User: A lone phenylalanine is the only aromatic residue at this site on a YybH family protein from uncultured Shewanella. How does a helical minibinder fit against it?

Target: MIKKIVGLCLFFFSFLTYAVPTDEILSVLEKQETAWNKGDITAYMEGYWHNEQLRFVSEGEFQFGWQNMLNAYQANDVDKSALGQLSFVVDEIKMLNNDAAVVTGNWSIIRTKDNPKGVFTLLMERKNDVWVITQDHSSSGKS

Starting binder: SSAMEKMMGNPKFQREMVALMEKGFEELKREVGEDNEEAIEAYLEMADAMQKMMRYFQRRLQQ

Predicted structure:
Amino acid sequence: MIKKIVGLCLFFFSFLTYAVPTDEILSVLEKQETAWNKGDITAYMEGYWHNEQLRFVSEGEFQFGWQNMLNAYQANDVDKSALGQLSFVVDEIKMLNNDAAVVTGNWSIIRTKDNPKGVFTLLMERKNDVWVITQDHSSSGKS
Amino acid sequence: SSAMEKMMGNPKFQREMVALMEKGFEELKREVGEDNEEAIEAYLEMADAMQKMMRYFQRRLQQ
């Protein structure tokens, strides 16, 4: 009895002291959802690599840079009440190595005027022990 | 993990739940009108809570 309880405690303690890469990756996306749903675009942007080489897609074209992405969100007349409720559904996290992953899934926004949705493929990288999105290739489908 | 945890963390189930939340929102708007900010905000808060719960179980499956 006591030996099994001690063994179980050591197992759980070891598990709790290590964050697995996929848990950290999912945590980034969850923080983005929470920030979006509170209307906090600056906090949403914290999931992205704060660098001029950040790549994203806008209107069918590649765009670059963390600040450029933030400016684009702020310029689109984004009111807190107009942001709606963002949901990600992650289909797969494919670890390329300990510091890089490809994340695929879909996104959807429930809001009063419409229901935009689409799919994404993200390259996520661990930089200075922090996971961030370095490339965001997302599409919009018909709502 | 339990059968509930495996279901809640499954992406196919999660897409179905998101679709149900979307349909429910359209029904809510028809019932209360798009200008009923209080009802709309309450619904969106419920949808956010459901998404967080599904994310929690997905993280447990990845472990």
């Amino acid at each position: 009895m006591i030996k099994k309880i001690v063994g179980l405690c050591l197992f759980f303690f070891s598990f709790l002291t290590y964050a697995v890469p996929t848990d950290e990756i999912l945590s980034v996306l969850e923080k983005q959802e929470t920030a979006w749903n509170k209307g906090d675009i600056t906090a949403y942007m914290e999931g992205y690599w704060h660098n001029e080489q950040l790549r994203f897609v806008s209107e069918g074209e590649f765009q670059f840079g963390w600040q450029n992405m933030l400016n684009a969100y702020q310029a689109n007349d984004v009111d807190k009440s107009a942001l709606g409720q963002l949901s990600f559904v992650v289909d797969e996290i494919k670890m390329l190595n300990n510091d890089a992953a490809v994340v695929t899934g879909n996104w959807s926004i429930i809001r009063t005027k419409d229901n935009p949705k689409g799919v994404f493929t993200l390259l996520m990288e661990r930089k200075n022990d922090v996971w961030v999105i370095t490339q965001d290739h997302s599409s919009s489908g018909k709502s | 993990s339990s059968a509930m945890e495996k279901m809640m963390g499954n992406p196919k189930f999660q897409r179905e739940m998101v679709a149900l939340m979307e349909k429910g929102f359209e029904e809510l708007k028809r019932e209360v009108g798009e200008d009923n900010e209080e009802a709309i905000e309450a619904y969106l808060e419920m949808a956010d809570a459901m998404q967080k719960m599904m994310r929690y179980f997905q993280r447990r499956l990845q472990q």

Advisor: The binder's second and third helices lie across the target's strands, including Phe88, and an adjoining helix. All structures and binding outcomes here are predicted, not measured.

User: What about binder glutamate 22 to alanine with leucine 44 to phenylalanine? Glu22 hydrogen-bonds to target Ser108, pairs with Lys117 and touches Ile110 and Asn115, while Leu44 meets Gln85 and Ile110.

Advisor: Predicted binding is stronger, and both replacements carry forward. Ala22 keeps only target Ile110, while Phe44 adds Gly84. The ring may cover this patch better, but the pair alone cannot assign credit.

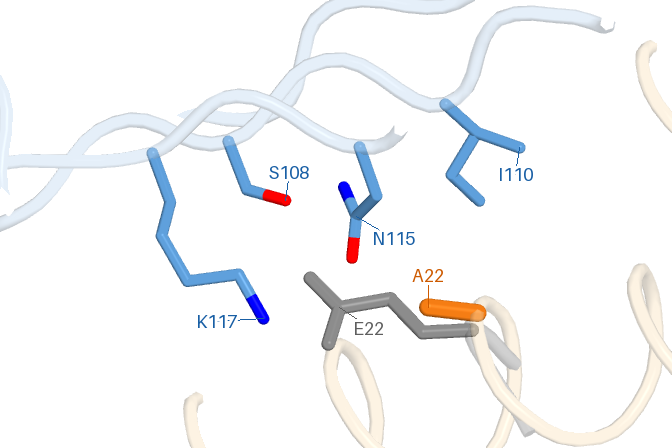
Glutamate 22 to alanine near Ser108, Ile110, Asn115 and Lys117, with the old side chain gray, the new orange and target residues blue. Only one of the repeated predictions is pictured each time, with dashes for its possible hydrogen bonds; some don't hold up in repeat predictions, and the text doesn't count them.

User: And glutamate 34 to tyrosine? This binder loop residue rests against target Thr112.

Advisor: The variant underperforms the best design so far in silico. Tyr34 only grazes Thr112, and binder Lys29 stops packing there, so the ring may fit poorly between the loops.

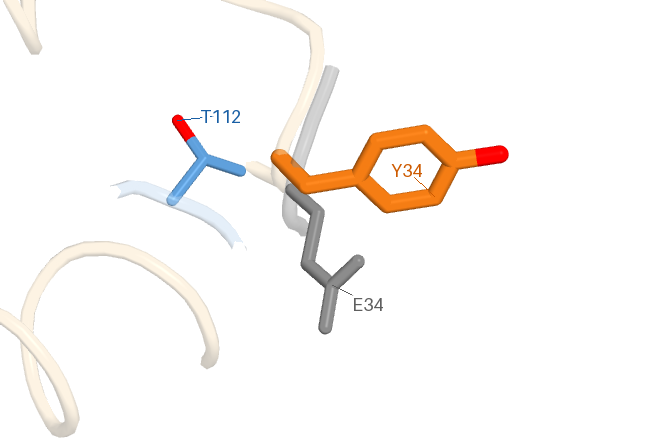
Glutamate 34 to tyrosine beside target Thr112.

User: In the binder's third helix, Gln51 touches target Ser87 and hydrogen-bonds to Glu33 and the Phe88 backbone. What does glutamine 51 to asparagine do?

Advisor: Predicted binding is improved, making this the best design so far. Asn51 trades those hydrogen bonds for one to Ser87. The shorter amide probably suits the distance to this strand.

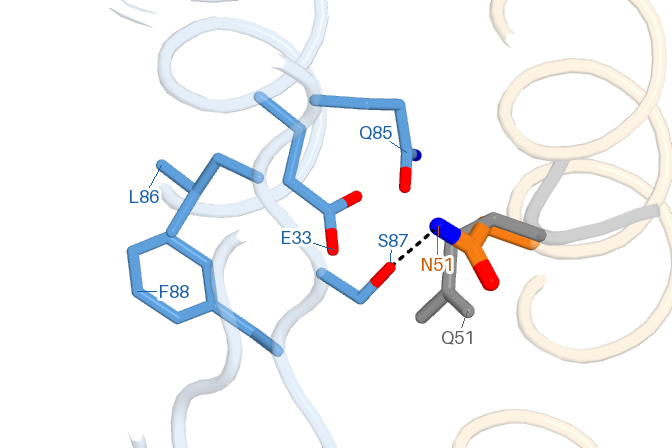
Glutamine 51 to asparagine with target Glu33, Ser87 and Phe88.

User: What about alanine 47 to leucine, where the binder touches target Gln85?

Advisor: Predicted binding is weaker. Leu47 also reaches target Ile110, but binder Phe44 loses Gly84 and Ile110, suggesting that the larger neighbor crowds the ring out.

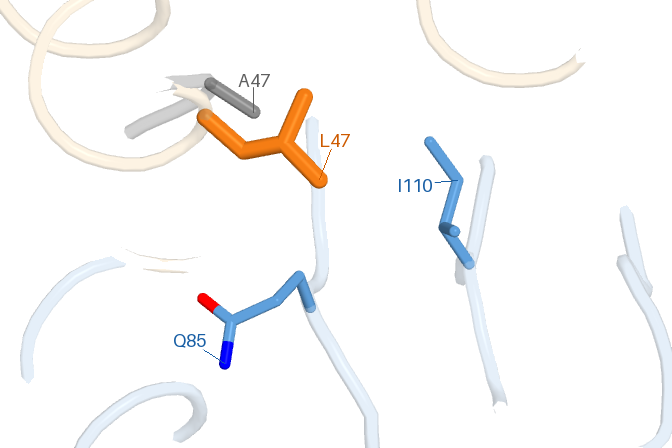
Alanine 47 to leucine near target Gln85 and Ile110.

User: Binder Gln58 lies against target Leu26 and hydrogen-bonds to the Val90 backbone. How does glutamine 58 to asparagine fare?

Advisor: It underperforms in silico. Asn58 scarcely reaches either residue, so this position seems to need the extra length.

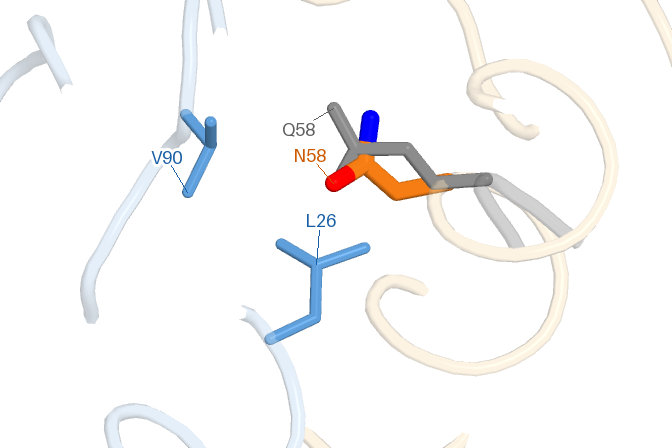
Glutamine 58 to asparagine with target Leu26 and Val90.

User: And phenylalanine 44 to isoleucine? The binder's ring covers target Gly84, Gln85 and Ile110.

Advisor: Predicted binding is much weaker. Ile44 retains only Gln85, and binder Asn51 switches its hydrogen bond from target Ser87 to Glu33. A side chain that branches near the backbone probably cannot span the patch.

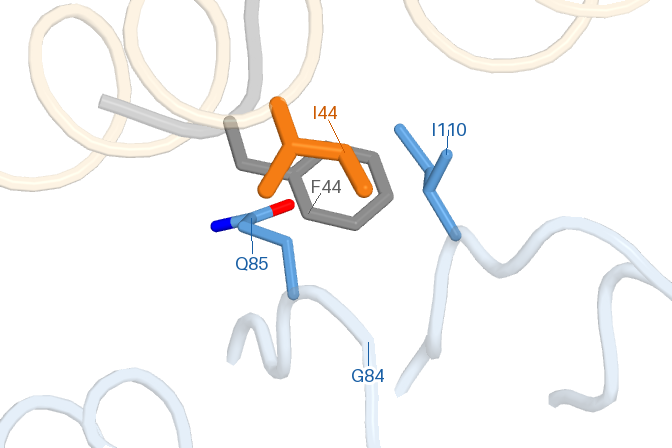
Phenylalanine 44 to isoleucine near target Gly84, Gln85 and Ile110.

User: What about phenylalanine 44 to leucine, restoring the binder's original residue at that patch?

Advisor: Predicted binding is reduced, though less than with isoleucine. Leu44 keeps target Gln85 and Ile110 but misses Gly84, and binder Asn51 makes the same switch. This isolates a benefit of Phe44, plausibly its broad, flat surface.

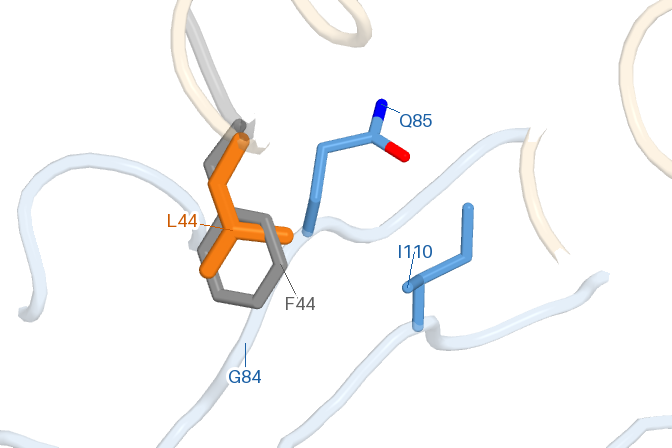
Phenylalanine 44 to leucine near target Gly84, Gln85 and Ile110.

User: Pro11, in the binder's second helix, touches target Val90 and Asp91. What follows from proline 11 to lysine?

Advisor: The variant underperforms in silico. Lys11 forms a salt bridge with Asp91 but leaves Val90, and binder Arg15 loses target Asn106. An exposed charge pair may not repay the lost packing.

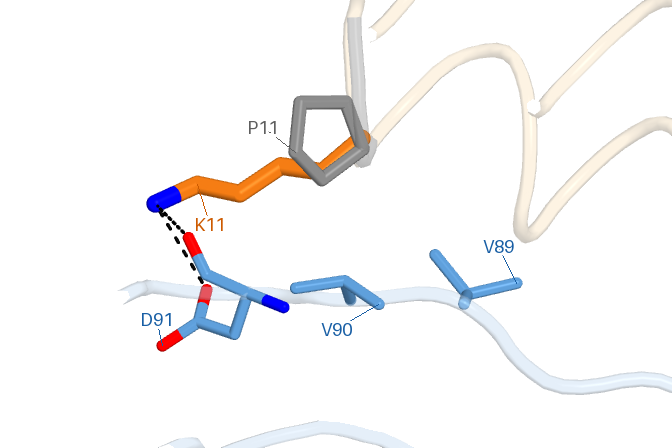
Proline 11 to lysine with target Val89, Val90 and Asp91.

User: How about phenylalanine 25 to histidine with glutamine 58 to proline? Binder Phe25 sits on target Ile110 and Thr112, and Gln58 meets Leu26 and the Val90 backbone.

Advisor: Predicted binding is far weaker, and the binder cannot be placed reliably. Histidine makes a hydrophobic contact more polar, and proline tends to break helices. Either could be responsible.

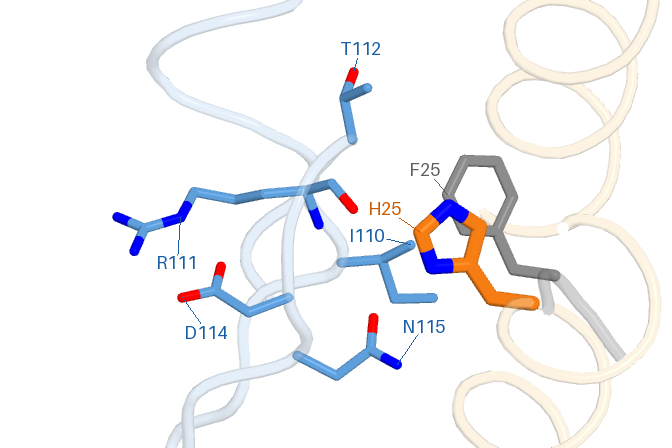
Phenylalanine 25 to histidine near target Ile110, Arg111 and Thr112.

User: And arginine 55 to proline? Binder Arg55 lies along target Leu26 and Glu30, pairs with Glu33 and hydrogen-bonds to the Phe88 backbone.

Advisor: This variant underperforms by a wide margin in silico, with no dependable binding arrangement. Proline removes a long contact surface and probably distorts the third helix.

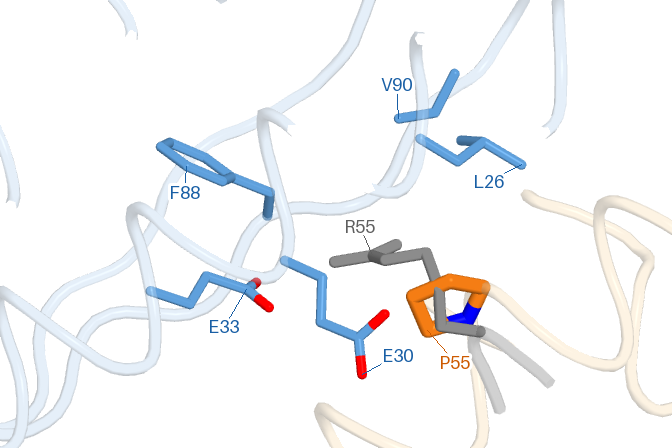
Arginine 55 to proline with target Leu26, Glu30, Glu33 and Phe88.

User: What of phenylalanine 44 to arginine with alanine 47 to methionine? Both binder residues touch target Gln85, and Phe44 also meets Gly84 and Ile110.

Advisor: Predicted binding is sharply reduced. Arg44 leaves the patch to hydrogen-bond with the target's Asn37 backbone, while Met47 touches Gln85 and Ile110. Losing the ring is a likely cost, though methionine may contribute.

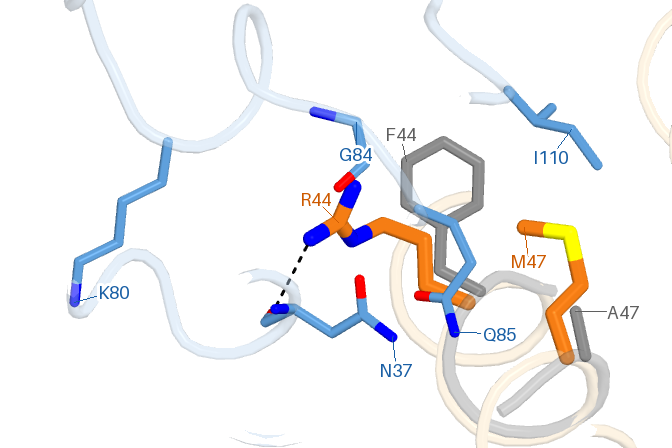
Phenylalanine 44 to arginine and alanine 47 to methionine near target Asn37, Gly84, Gln85 and Ile110.

User: Binder Val18 touches target Ser87, and Arg59 forms a salt bridge with Glu30. What about valine 18 to leucine with arginine 59 to glutamate?

Advisor: Predicted binding is much weaker. Leu18 adds target Val89, while Glu59 touches Asp23 and Leu26 and puts a negative charge close to Glu30. Repulsion is plausible, but the replacements are not tested separately.

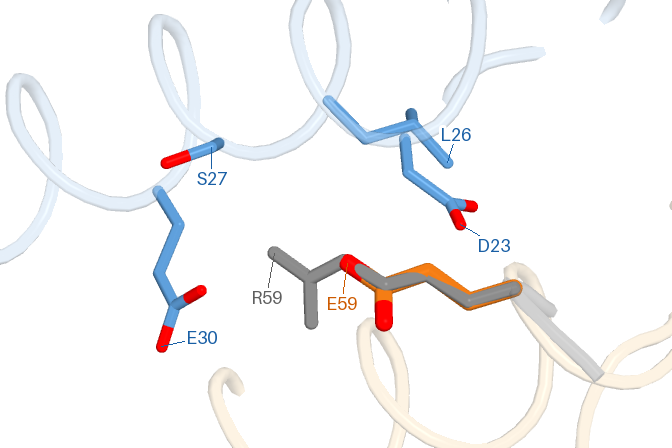
Arginine 59 to glutamate with target Asp23, Leu26 and Glu30.

User: And arginine 15 to glutamine with alanine 47 to methionine? Binder Arg15 touches target Val89 and Asn106 and pairs with Asp91, while Ala47 meets Gln85.

Advisor: The variant underperforms heavily in silico. Gln15 keeps the packing but loses the salt bridge. Met47 reaches target Ile110 as binder Phe44 loses it and Gly84, echoing Leu47. Lost charge and crowding may both matter.

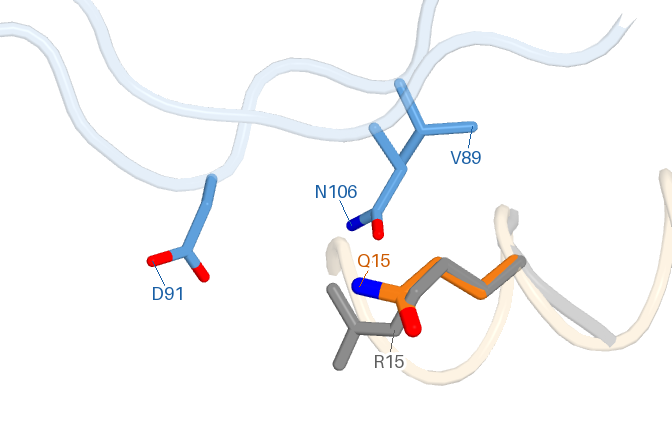
Arginine 15 to glutamine with target Val89, Asp91 and Asn106.

User: Binder Asp48 hydrogen-bonds to target Asn37. What does aspartate 48 to glutamate do?

Advisor: Predicted binding is reduced. Glu48 loses that bond and merely brushes target Thr34, Asn37 and Gln85. The charge is the same, so the added length probably misplaces the carboxylate.

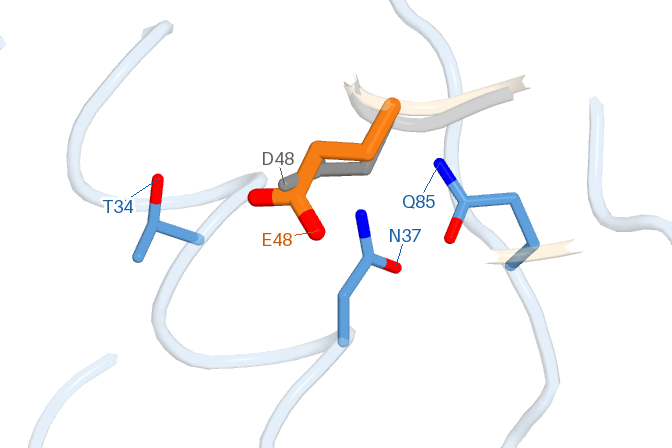
Aspartate 48 to glutamate near target Thr34, Asn37 and Gln85.

User: How about arginine 55 to tryptophan, where the binder meets target Leu26, Glu30, Glu33 and the Phe88 backbone?

Advisor: It outperforms the best design so far in silico and takes its place. Trp55 packs against target Leu26, Leu29, Glu30, Glu33, Phe88 and Val90 and hydrogen-bonds to Glu33. Binder Asn51 gains bonds to Glu33 and the Leu86 backbone, though Gln58 loses its bond to Val90. The indole seems to fill a hydrophobic hollow between helix and strand while keeping a donor for Glu33.

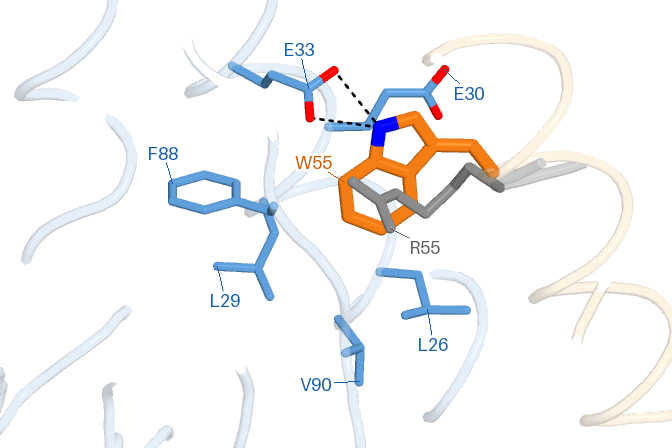
Arginine 55 to tryptophan among target Leu26, Leu29, Glu30, Glu33, Phe88 and Val90.

User: And glutamate 34 to aspartate with aspartate 48 to valine? Binder Glu34 touches target Thr112, and Asp48 now only skims Asn37 and Gln85.

Advisor: Predicted binding is far weaker, with no trustworthy placement of the binder. The sparse earlier contacts do not explain so large a loss. Aspartate shortens the loop side chain and valine is less suited to helices, but neither can be singled out.

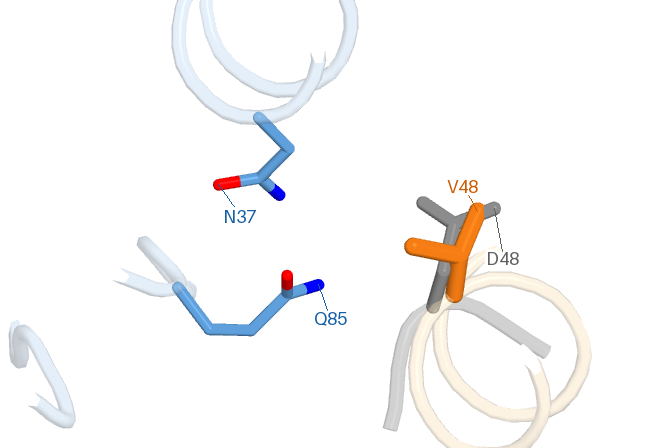
Aspartate 48 to valine near target Asn37 and Gln85, with the variant overlaid on the earlier design's pose.

User: Which design is best overall?

Advisor: The one carrying Ala22, Phe44, Asn51 and Trp55. Its predicted binding is far stronger than the starting binder's, and its interface is modelled with confidence.

Best design: SSAMEKMMGNPKFQREMVALMAKGFEELKREVGEDNEEAIEAYFEMADAMNKMMWYFQRRLQQ

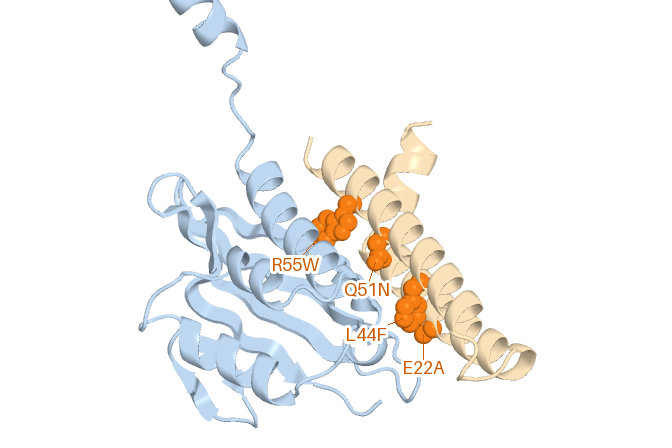
The final complex, with the target pale blue, the binder pale orange and side chains that differ from the start as orange spheres.

User: What does this target want from a binder?

Advisor: The predictions favor two aromatic anchors: tryptophan at binder position 55, among target Leu26, Leu29, Phe88 and Val90, and phenylalanine at 44, against Gln85 and Ile110. Between them, they favor a small residue at 47, aspartate at 48 and a short amide at 51 for target Ser87 and Glu33. Glutamine suits 58, where it reaches target Leu26, and proline suits 11.

With less certainty, since the evidence comes from paired replacements, they favor arginines at binder positions 15 and 59 facing target Asp91 and Glu30, and Phe25 against Ile110. They weigh against bulk at 47, tyrosine at 34, smaller or charged residues at 44, proline within the third helix and probably negative charge facing the target's Glu30.